Client: Which surface of the target, a bacterial 5-carboxymethyl-2-hydroxymuconate Delta-isomerase, does this antibody Fv cover?

The target is: MPVIITYGVPDDFSEEKLKKLLSNLCGAVQGELRIGVGEVSAFFPRDRIQEGLGEEIIIFVKGFFDKPERTEDIRSHIAKMLVEKTKAFFPKALVECFIEPFNPKQGFRSMPPQ

The starting Fv is: VH: EVQLVQSGAEVKKPGASVKVSCKASGYTFTDYFMYWVRQAPGQGLEWIGEIDPGNGYTNFNEKFKSRATLTVDTSTSTAYLELSSLRSEDTAVYYCARDVNDYYWGQGTLVTVSS VL: DIQMTQSPSSLSASVGDRVTITCKASQNIGNLLAWFQQKPGKAPKGLIYSASSLESGVPSRFSGSGSGTDFTLTISSLQPEDFATYYCQQDYYLTPTFGQGTKVEIK

A model of the two together, with the target as the first chain:
């Protein structure tokens, strides 16, 4: 199950705009991977402190299961889409996205309640 | 109450410019994107572009990018669309609309372009 | 650009009828689809966002479904105030685009 983690969003950024960005990022992964709404998670962690290349936003897509149809070209396309969607909200930021294939044999999930 | 109140109808000649205003009330103006959409008589809806009132940055439909300008005045909570080099095909009702998750639309502004 | 095609272009129905309108995207757009209602001489009104979520104040007789390329707006029991033109819109990638509209008329 892909997990989108986006660092560097300012604490004072509008919650309503952030909800739109959330929907756009999740929707892109769902659309490109042809998976359902409940099959993507996303987070915007708050930074206590930041060091880097100035105003920057960094997106990770974790738990991206390595499958034959999930080629390097597909990962590159998704990364580009997520960067472009985020750049529209933060036009002065340096935006990057990193997607690594995940071996599902190295993961585990608890049983859902009930 | 969320309201978007647009300026009155305009009649223009080909080659002129028009500036449509959209005054917002009932919400925090800088918390939402503002869309602009038009509708030619008897036709469907066409997205022109959007502006983030918080920073003034815009995204445009490529069809309009060279002729359209979107601005805001945060002190009056007013958005503006300016369309230049008008042609008869630009005759339409122009709408402002507040972005997704509870859309609100202005009443529309008829712009008529005729010789 | 992502093209949105609605079916039918128009339909006639009676009060109380179940009405189904479809919208097809030229590529997969996930669930990033909205529905709008427009009455003659009026601004459009939001009905549905994210394919299936009702806008505030929209009656529960309206419902949206679908994901990917095929989407449906359903009015379970048509009311007199529902005679209007309905538009779908994608906001998945690049320029947002609308379907051509479906006019719902009195039979």
């Amino acid at each position: 199950m892909p997990v989108i983690i986006t660092y560097g969003v300012p604490d004072d950024f509008s919650e309503e705009k952030l909800k739109k960005l959330l929907s756009n990022l999740c929707g892109a992964v769902q659309g490109e991977l042809r998976i359902g709404v409940g099959e993507v998670s996303a987070f915007f962690p708050r930074d206590r402190i930041q060091e880097g290349l100035g105003e920057e936003i960094i997106i990770f897509v974790k738990g991206f299961f390595d499958k034959p149809e999930r080629t390097e070209d597909i990962r590159s396309h998704i990364a580009k889409m997520l960067v472009e969607k985020t750049k529209a909200f933060f036009p002065k930021a340096l935006v990057e996205c990193f997607i690594e294939p995940f071996n599902p044999k190295q993961g585990f999930r608890s049983m859902p309640p009930q | 109450e969320v309201q978007l109140v647009q300026s009155g109808a305009e009649v223009k000649k080909p080659g002129a410019s028009v500036k449509v205003s959209c005054k917002a009330s009932g919400y925090t103006f800088t918390d939402y994107f503002m869309y602009w959409v038009r509708q030619a008589p008897g036709q469907g809806l066409e997205w022109i572009g959007e502006i983030d009132p918080g920073n003034g940055y815009t995204n445009f439909n490529e069809k309009f990018k060279s002729r359209a300008t979107l601005t805001v005045d945060t002190s009056t909570s007013t958005a503006y669309l300016e369309l230049s080099s008008l042609r008869s095909e630009d005759t339409a009702v122009y709408y402002c609309a507040r972005d997704v998750n509870d859309y609100y639309w202005g009443q529309g502004t008829l712009v008529t372009v005729s010789s | 650009d992502i093209q949105m095609t609605q079916s039918p272009s128009s339909l006639s129905a009676s009060v109380g009828d179940r009405v189904t309108i479809t919208c097809k995207a030229s590529q997969n757009i996930g669930n990033l689809l909205a529905w709008f209602q427009q009455k003659p001489g009026k601004a459009p009104k939001g009905l549905i966002y994210s394919a299936s979520s009702l806008e505030s104040g929209v009656p529960s007789r309206f419902s949206g479904s679908g994901s990917g390329t095929d989407f449906t707006l359903t009015i379970s029991s048509l009311q007199p105030e529902d005679f209007a033109t309905y538009y779908c819109q994608q906001d998945y990638y690049l320029t947002p685009t609308f379907g051509q509209g479906t006019k719902v008329e009195i039979k």

Consultant: It covers mainly helical surface, from Glu16 to Glu32 and from Met81 to Phe89, plus neighbouring loops. Numbering is sequential along each chain, with no antibody scheme applied. Every structure here is generated by a model, and every effect on binding is predicted from those structures rather than measured.

Client: Light Leu32, in CDR-L1, rests against the target's Ser23 and Gly27. What verdict would you give leucine 32 to glutamine?

Consultant: Very favourable; predicted binding rises sharply, and this mutant becomes the incumbent. Gln32 still lies against Gly27. Elsewhere, heavy Asn59 gains a hydrogen bond to the backbone of the target's Ala88, and light Asn28 to that of Gly31. An amide may suit this partly polar helix face and let the Fv settle better.

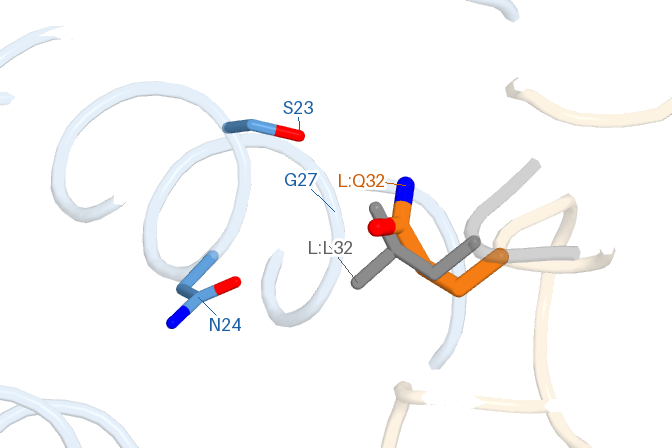
Light leucine 32 to glutamine beside Ser23, Asn24 and Gly27, with the old side chain gray, the new one orange and target residues blue. The close-ups each come from a single predicted structure, whose polar contacts are dashed; the discussion ignores those that don't recur across predictions.

Client: Light Tyr92, in CDR-L3, contacts the target's Ala28, Gly31 and Met81. It hydrogen-bonds to Glu32 and the Ala28 and Glu32 backbones, and through its own backbone to Lys85. Might tyrosine 92 to glycine be expected to bind more poorly?

Consultant: Yes, far poorer binding is expected, and no reliable bound arrangement emerges. Losing both ring and hydroxyl probably removes an anchor between the helices.

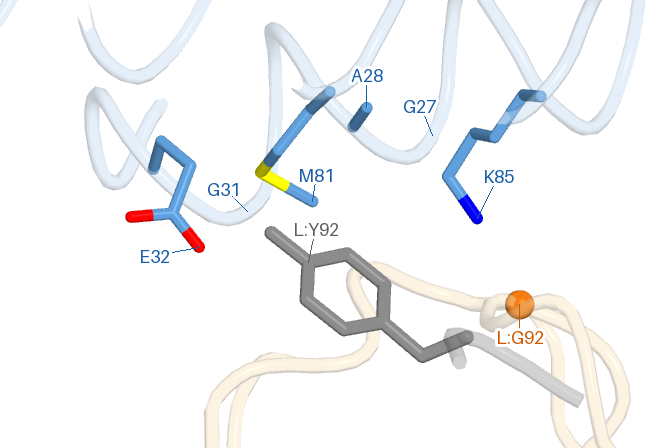
Light tyrosine 92 to glycine, laid onto the earlier pose, near target Ala28, Glu32 and Met81.

Client: Heavy Tyr57, in CDR-H2, leans on the target's Pro91 and Lys92. True or false: tyrosine 57 to isoleucine strengthens binding.

Consultant: True, predicted binding improves, making this the incumbent. Ile57 keeps Pro91 and gives up Lys92, while light Tyr92 now also presses against the target's Glu32. A compact nonpolar side chain may fit the proline ring more comfortably.

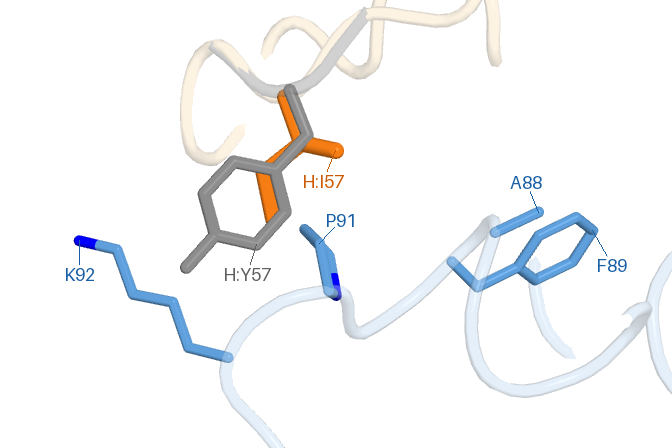
Heavy tyrosine 57 to isoleucine near target Pro91 and Lys92.

Client: With heavy Ile57 now against that proline, how does isoleucine 57 to tryptophan look?

Consultant: Poor; modelled binding deteriorates. Trp57 reaches the target's Ala88 as well as Pro91, but heavy Asn59 loses its hydrogen bond to Ala88. The bulky ring may crowd out its neighbour.

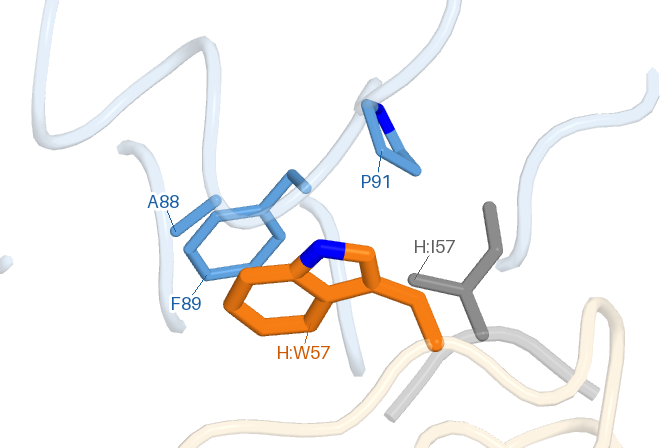
Heavy isoleucine 57 to tryptophan near target Ala88, Phe89 and Pro91.

Client: Light Asn31 grazes the target's Gln30 and Val37, light Tyr92 sits between the helices, and light Leu94 contacts Lys85. What is your verdict on asparagine 31, tyrosine 92 and leucine 94 all to phenylalanine?

Consultant: Very unfavourable; computed binding drops steeply. Phe31 meets the target's Gly36 and Val37, and Phe94 spreads across Glu84, Lys85 and Ala88. Phe92 retains some packing but loses the hydrogen bonds to Ala28 and Glu32. I suspect the missing hydroxyl, though these mutations cannot be judged separately.

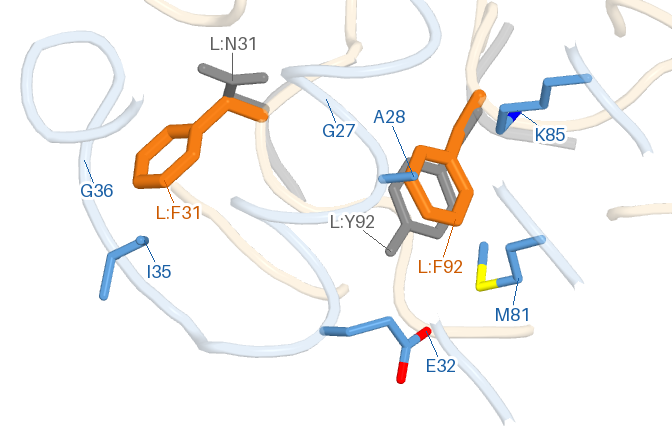
Light tyrosine 92 and asparagine 31 to phenylalanine, near target Ala28, Glu32 and Gly36.

Client: Back to heavy Ile57, on the target's Pro91. Might isoleucine 57 to proline bind more poorly?

Consultant: Yes, weaker binding is expected. Pro57 makes no lasting contact, and the heavy Asn59 bond to the target's Ala88 disappears again. Proline restricts the backbone and may bend CDR-H2 out of position.

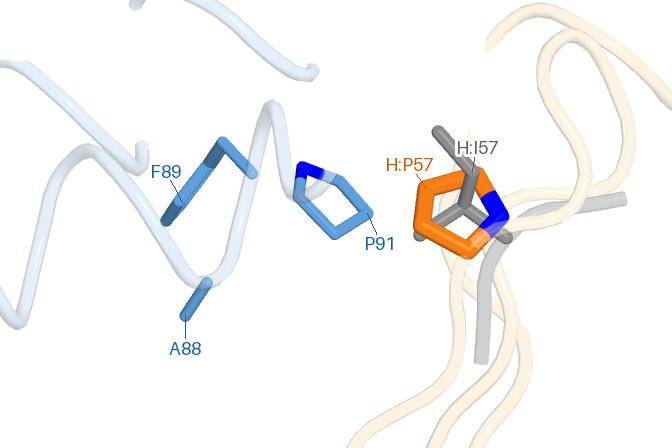
Heavy isoleucine 57 to proline near target Ala88, Phe89 and Pro91.

Client: Heavy Tyr32, in CDR-H1, lies against the target's Glu16. True or false: tyrosine 32 to tryptophan strengthens binding.

Consultant: False; predicted binding is essentially unchanged, so the incumbent stays. Trp32 meets the same glutamate, and its larger ring apparently finds nothing more to grip.

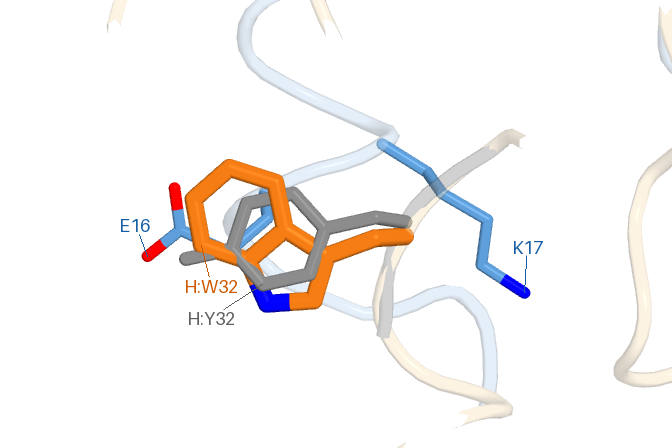
Heavy tyrosine 32 to tryptophan beside target Glu16 and Lys17.

Client: Light Tyr92 packs from the target's Gly27 across to Met81 and bonds to Ala28 and Glu32. How does tyrosine 92 to tryptophan look?

Consultant: Very poor; modelled binding deteriorates greatly. Trp92 covers Gly27, Ala28 and Gly31 and keeps the backbone bond to Lys85, but loses Met81 and the bonds to Ala28 and Glu32. Light Asn28 and Asn31 add packing on the target's Gly31 and Val37, without compensating. Aromatic bulk alone seems insufficient.

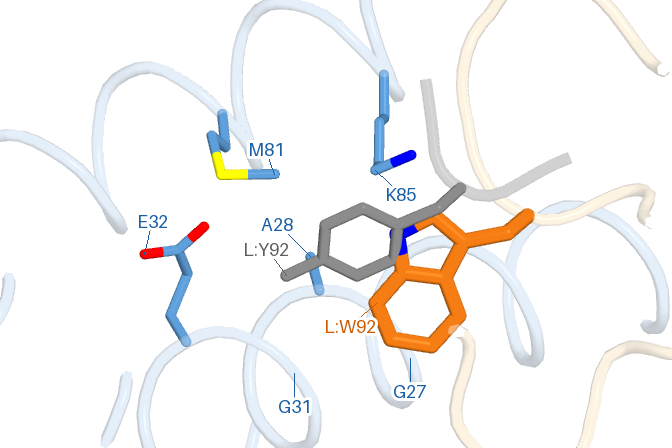
Light tyrosine 92 to tryptophan near target Ala28, Glu32 and Met81.

Client: Heavy Asn59, in CDR-H2, touches the target's Ala88 and hydrogen-bonds to its backbone. What verdict would you give asparagine 59 to tyrosine?

Consultant: Unfavourable; predicted binding goes down. Tyr59 only brushes Ala88, and the bond is gone. The short amide probably has the right reach for a carbonyl exposed near the helix end.

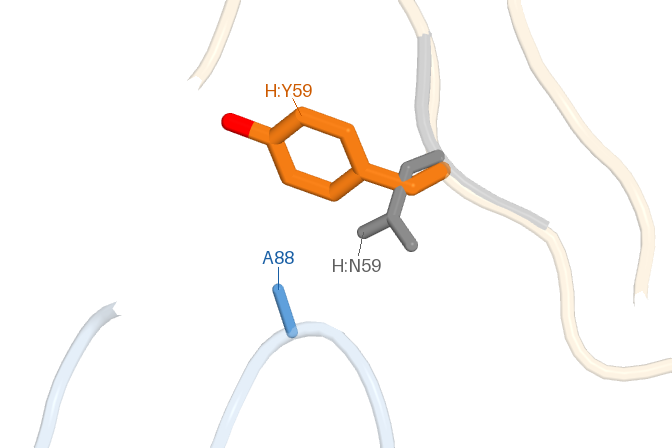
Heavy asparagine 59 to tyrosine beside target Ala88.

Client: Heavy Asp52, also in CDR-H2, sits against the target's Lys17 in a salt bridge. Might aspartate 52 to phenylalanine bind more poorly?

Consultant: Yes, much poorer binding is expected, with no dependable placement of the Fv. A bulky neutral ring cannot balance the lysine's charge, which is the likely cause.

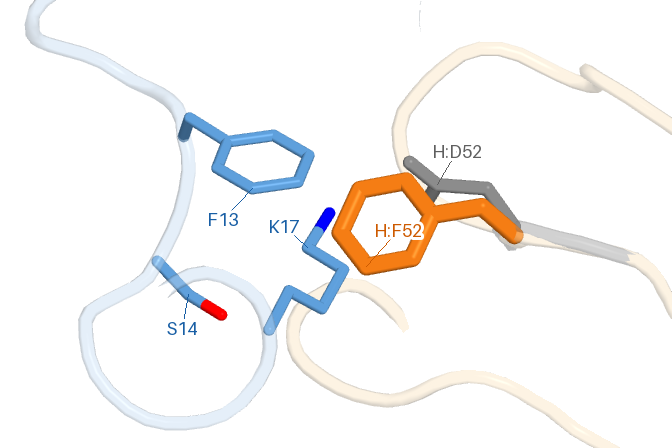
Heavy aspartate 52 to phenylalanine, laid onto the earlier pose, near target Phe13, Ser14 and Lys17.

Client: Light Tyr92 reaches the target's Ala28 and Glu32 with its hydrogen bonds. True or false: tyrosine 92 to serine strengthens binding.

Consultant: False; computed binding gets far weaker. Ser92 retains only the backbone bond to the target's Lys85. CDR-L1 contacts also rearrange: light Gln32 trades the target's Gly27 for Ser23, and light Asn28 packs against Gly31 instead of bonding to it. Serine's hydroxyl presumably falls short without a ring to carry it.

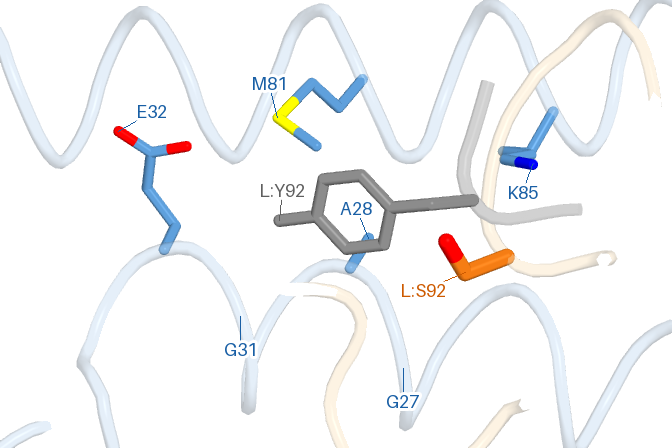
Light tyrosine 92 to serine near target Ala28, Glu32 and Lys85.

Client: Heavy Tyr32 contacts the target's Glu16, heavy Ile57 its Pro91, and light Gln32 its Gly27. How do heavy tyrosine 32 to histidine, heavy isoleucine 57 to valine and light glutamine 32 to tryptophan look together?

Consultant: Very poor; predicted binding falls a long way. His32 and Val57 keep their partners, while light Trp32 lies on the target's Ser23. Light Leu94 picks up Ala88, but light Tyr92 loses its Gly31 contact and its bonds to the Ala28 and Glu32 backbones. The tryptophan may push the light chain out of place, though no mutant isolates it.

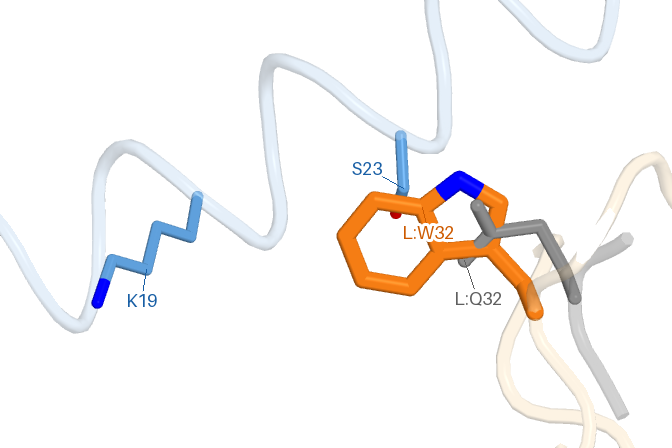
Light glutamine 32 to tryptophan near target Lys19 and Ser23, with the old binder laid onto the new pose.

Client: Heavy Asp52 pairs with the target's Lys17. What is your verdict on aspartate 52 to arginine?

Consultant: Very unfavourable; modelled binding drops sharply, and no convincing complex forms. Arginine would bring positive charge up against the lysine. Together with phenylalanine, it suggests this position needs its short acid.

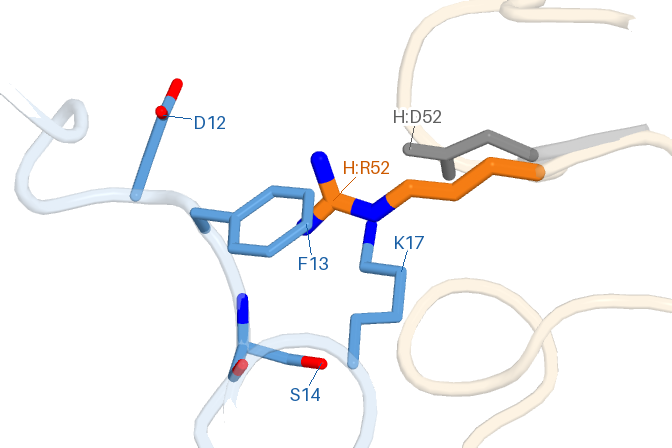
Heavy aspartate 52 to arginine, laid onto the earlier pose, near target Asp12 and Lys17.

Client: Light Tyr92 contacts the target's Met81 and Glu32, with Lys85 alongside. Might tyrosine 92 to glutamate bind more poorly?

Consultant: Yes, far poorer binding is expected. Glu92 merely skims Ser23, Asn24, Gly27, Ala28 and Lys85, and light Gln32 loses the target's Gly27. The acid lacks a ring for packing and may be repelled by the target's Glu32.

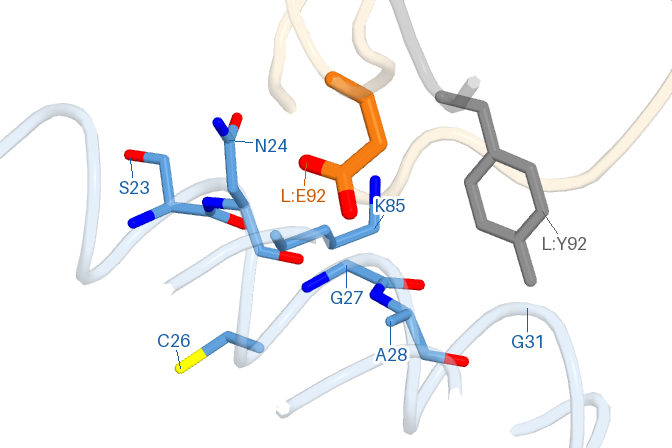
Light tyrosine 92 to glutamate near target Asn24, Ala28 and Lys85.

Client: Heavy Ile57 rests on the target's Pro91. True or false: isoleucine 57 to alanine strengthens binding.

Consultant: False; predicted binding is about the same, and isoleucine stays. Ala57 still touches Pro91, and heavy Asn55 gains a hydrogen bond to the backbone of the target's Phe89. A small nonpolar contact seems enough, perhaps helped by that bond.

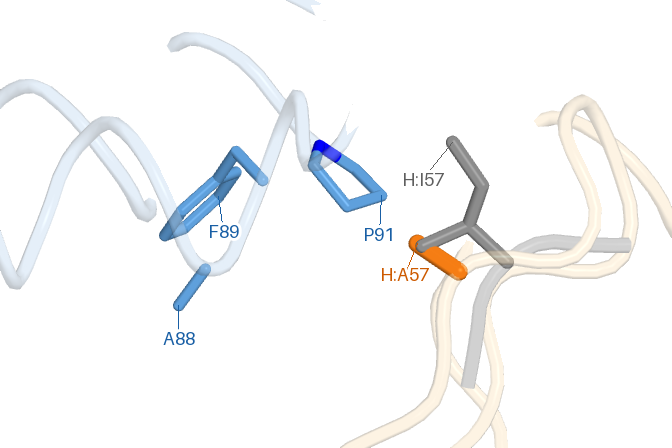
Heavy isoleucine 57 to alanine near target Phe89 and Pro91.

Client: Heavy Tyr32 meets the target's Glu16, heavy Phe33 nestles among Phe13, Lys17, Lys20 and Phe89, and light Gly30 grazes Gly31. How does combining tyrosine 32 to aspartate, phenylalanine 33 to leucine and glycine 30 to isoleucine look?

Consultant: Very poor; computed binding deteriorates badly, leaving no trustworthy structure. Aspartate could repel Glu16, leucine could underfill the phenylalanine's site, and isoleucine could crowd CDR-L1. Any of them might be responsible.

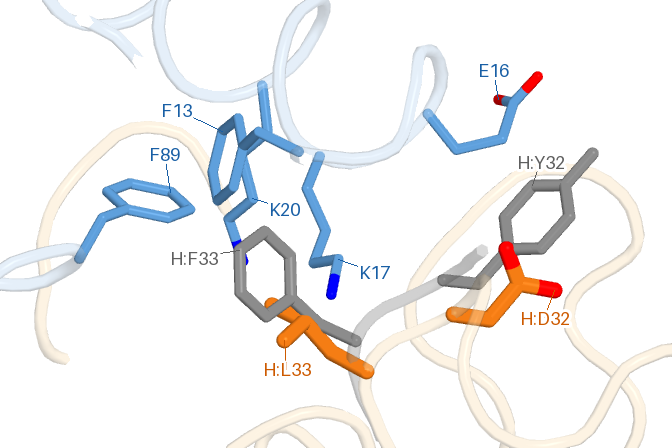
Heavy phenylalanine 33 to leucine and tyrosine 32 to aspartate, near target Phe13, Glu16, Lys17, Lys20 and Phe89.

Client: In the incumbent, heavy Asp99 of CDR-H3 only brushes the target's Lys20, light Ile29 has no lasting contact, and light Tyr93 grazes Lys85. What verdict would you give aspartate 99 to glycine, isoleucine 29 to valine and tyrosine 93 to serine together?

Consultant: Favourable; predicted binding goes up, and all three enter the incumbent. Gly99 and Val29 make no stable contact, Ser93 still grazes Lys85, and light Tyr92 stops packing against the target's Glu32 while keeping its hydrogen bonds. These contacts do not explain the gain, and no single mutation can be credited.

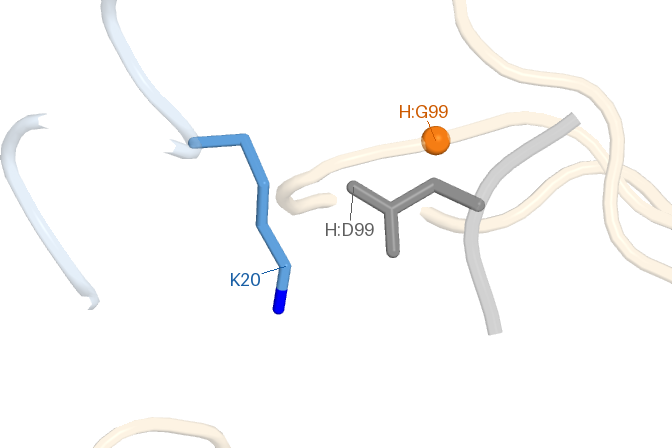
Heavy aspartate 99 to glycine beside target Lys20.

Client: Which design comes out best overall?

Consultant: That last mutant, with a confidently modelled interface and far better predicted binding than the start. It carries heavy Ile57 and Gly99, and light Val29, Gln32 and Ser93.

Its sequence is: VH: EVQLVQSGAEVKKPGASVKVSCKASGYTFTDYFMYWVRQAPGQGLEWIGEIDPGNGITNFNEKFKSRATLTVDTSTSTAYLELSSLRSEDTAVYYCARGVNDYYWGQGTLVTVSS VL: DIQMTQSPSSLSASVGDRVTITCKASQNVGNQLAWFQQKPGKAPKGLIYSASSLESGVPSRFSGSGSGTDFTLTISSLQPEDFATYYCQQDYSLTPTFGQGTKVEIK

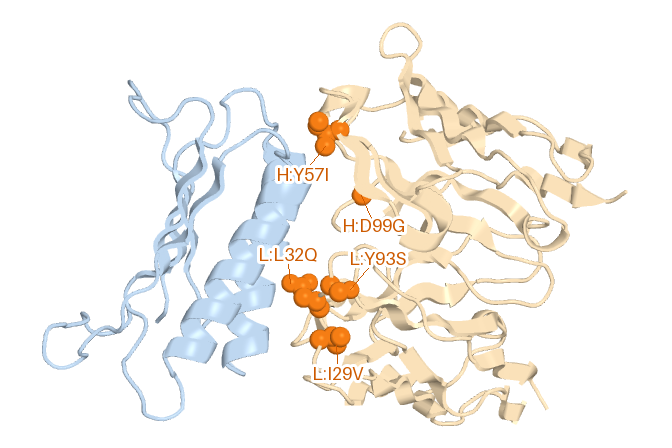
The final complex, with the target pale blue, the binder pale orange and side chains that differ from the start as orange spheres.

Client: So what does this target want from a binder?

Consultant: The predictions favour tyrosine at light 92, its ring packed between the helices and its hydroxyl reaching the target's Ala28 and Glu32. They also favour aspartate at heavy 52, facing Lys17. In the final model, light Asp91 pairs with the target's Lys20 and heavy Phe33 packs among Phe13, Phe89 and those lysines, though neither is tested alone.

Around these, the predictions prefer amides that reach the target's backbone: glutamine at light 32 for Ser23, and asparagine at heavy 59 for Ala88. Heavy 57 does best with isoleucine or alanine against Pro91, while heavy 32 accepts tyrosine or tryptophan. They argue against replacing light Tyr92, putting a bulky neutral or positive side chain at heavy 52, placing large rings at heavy 57 or 59, and introducing proline at heavy 57.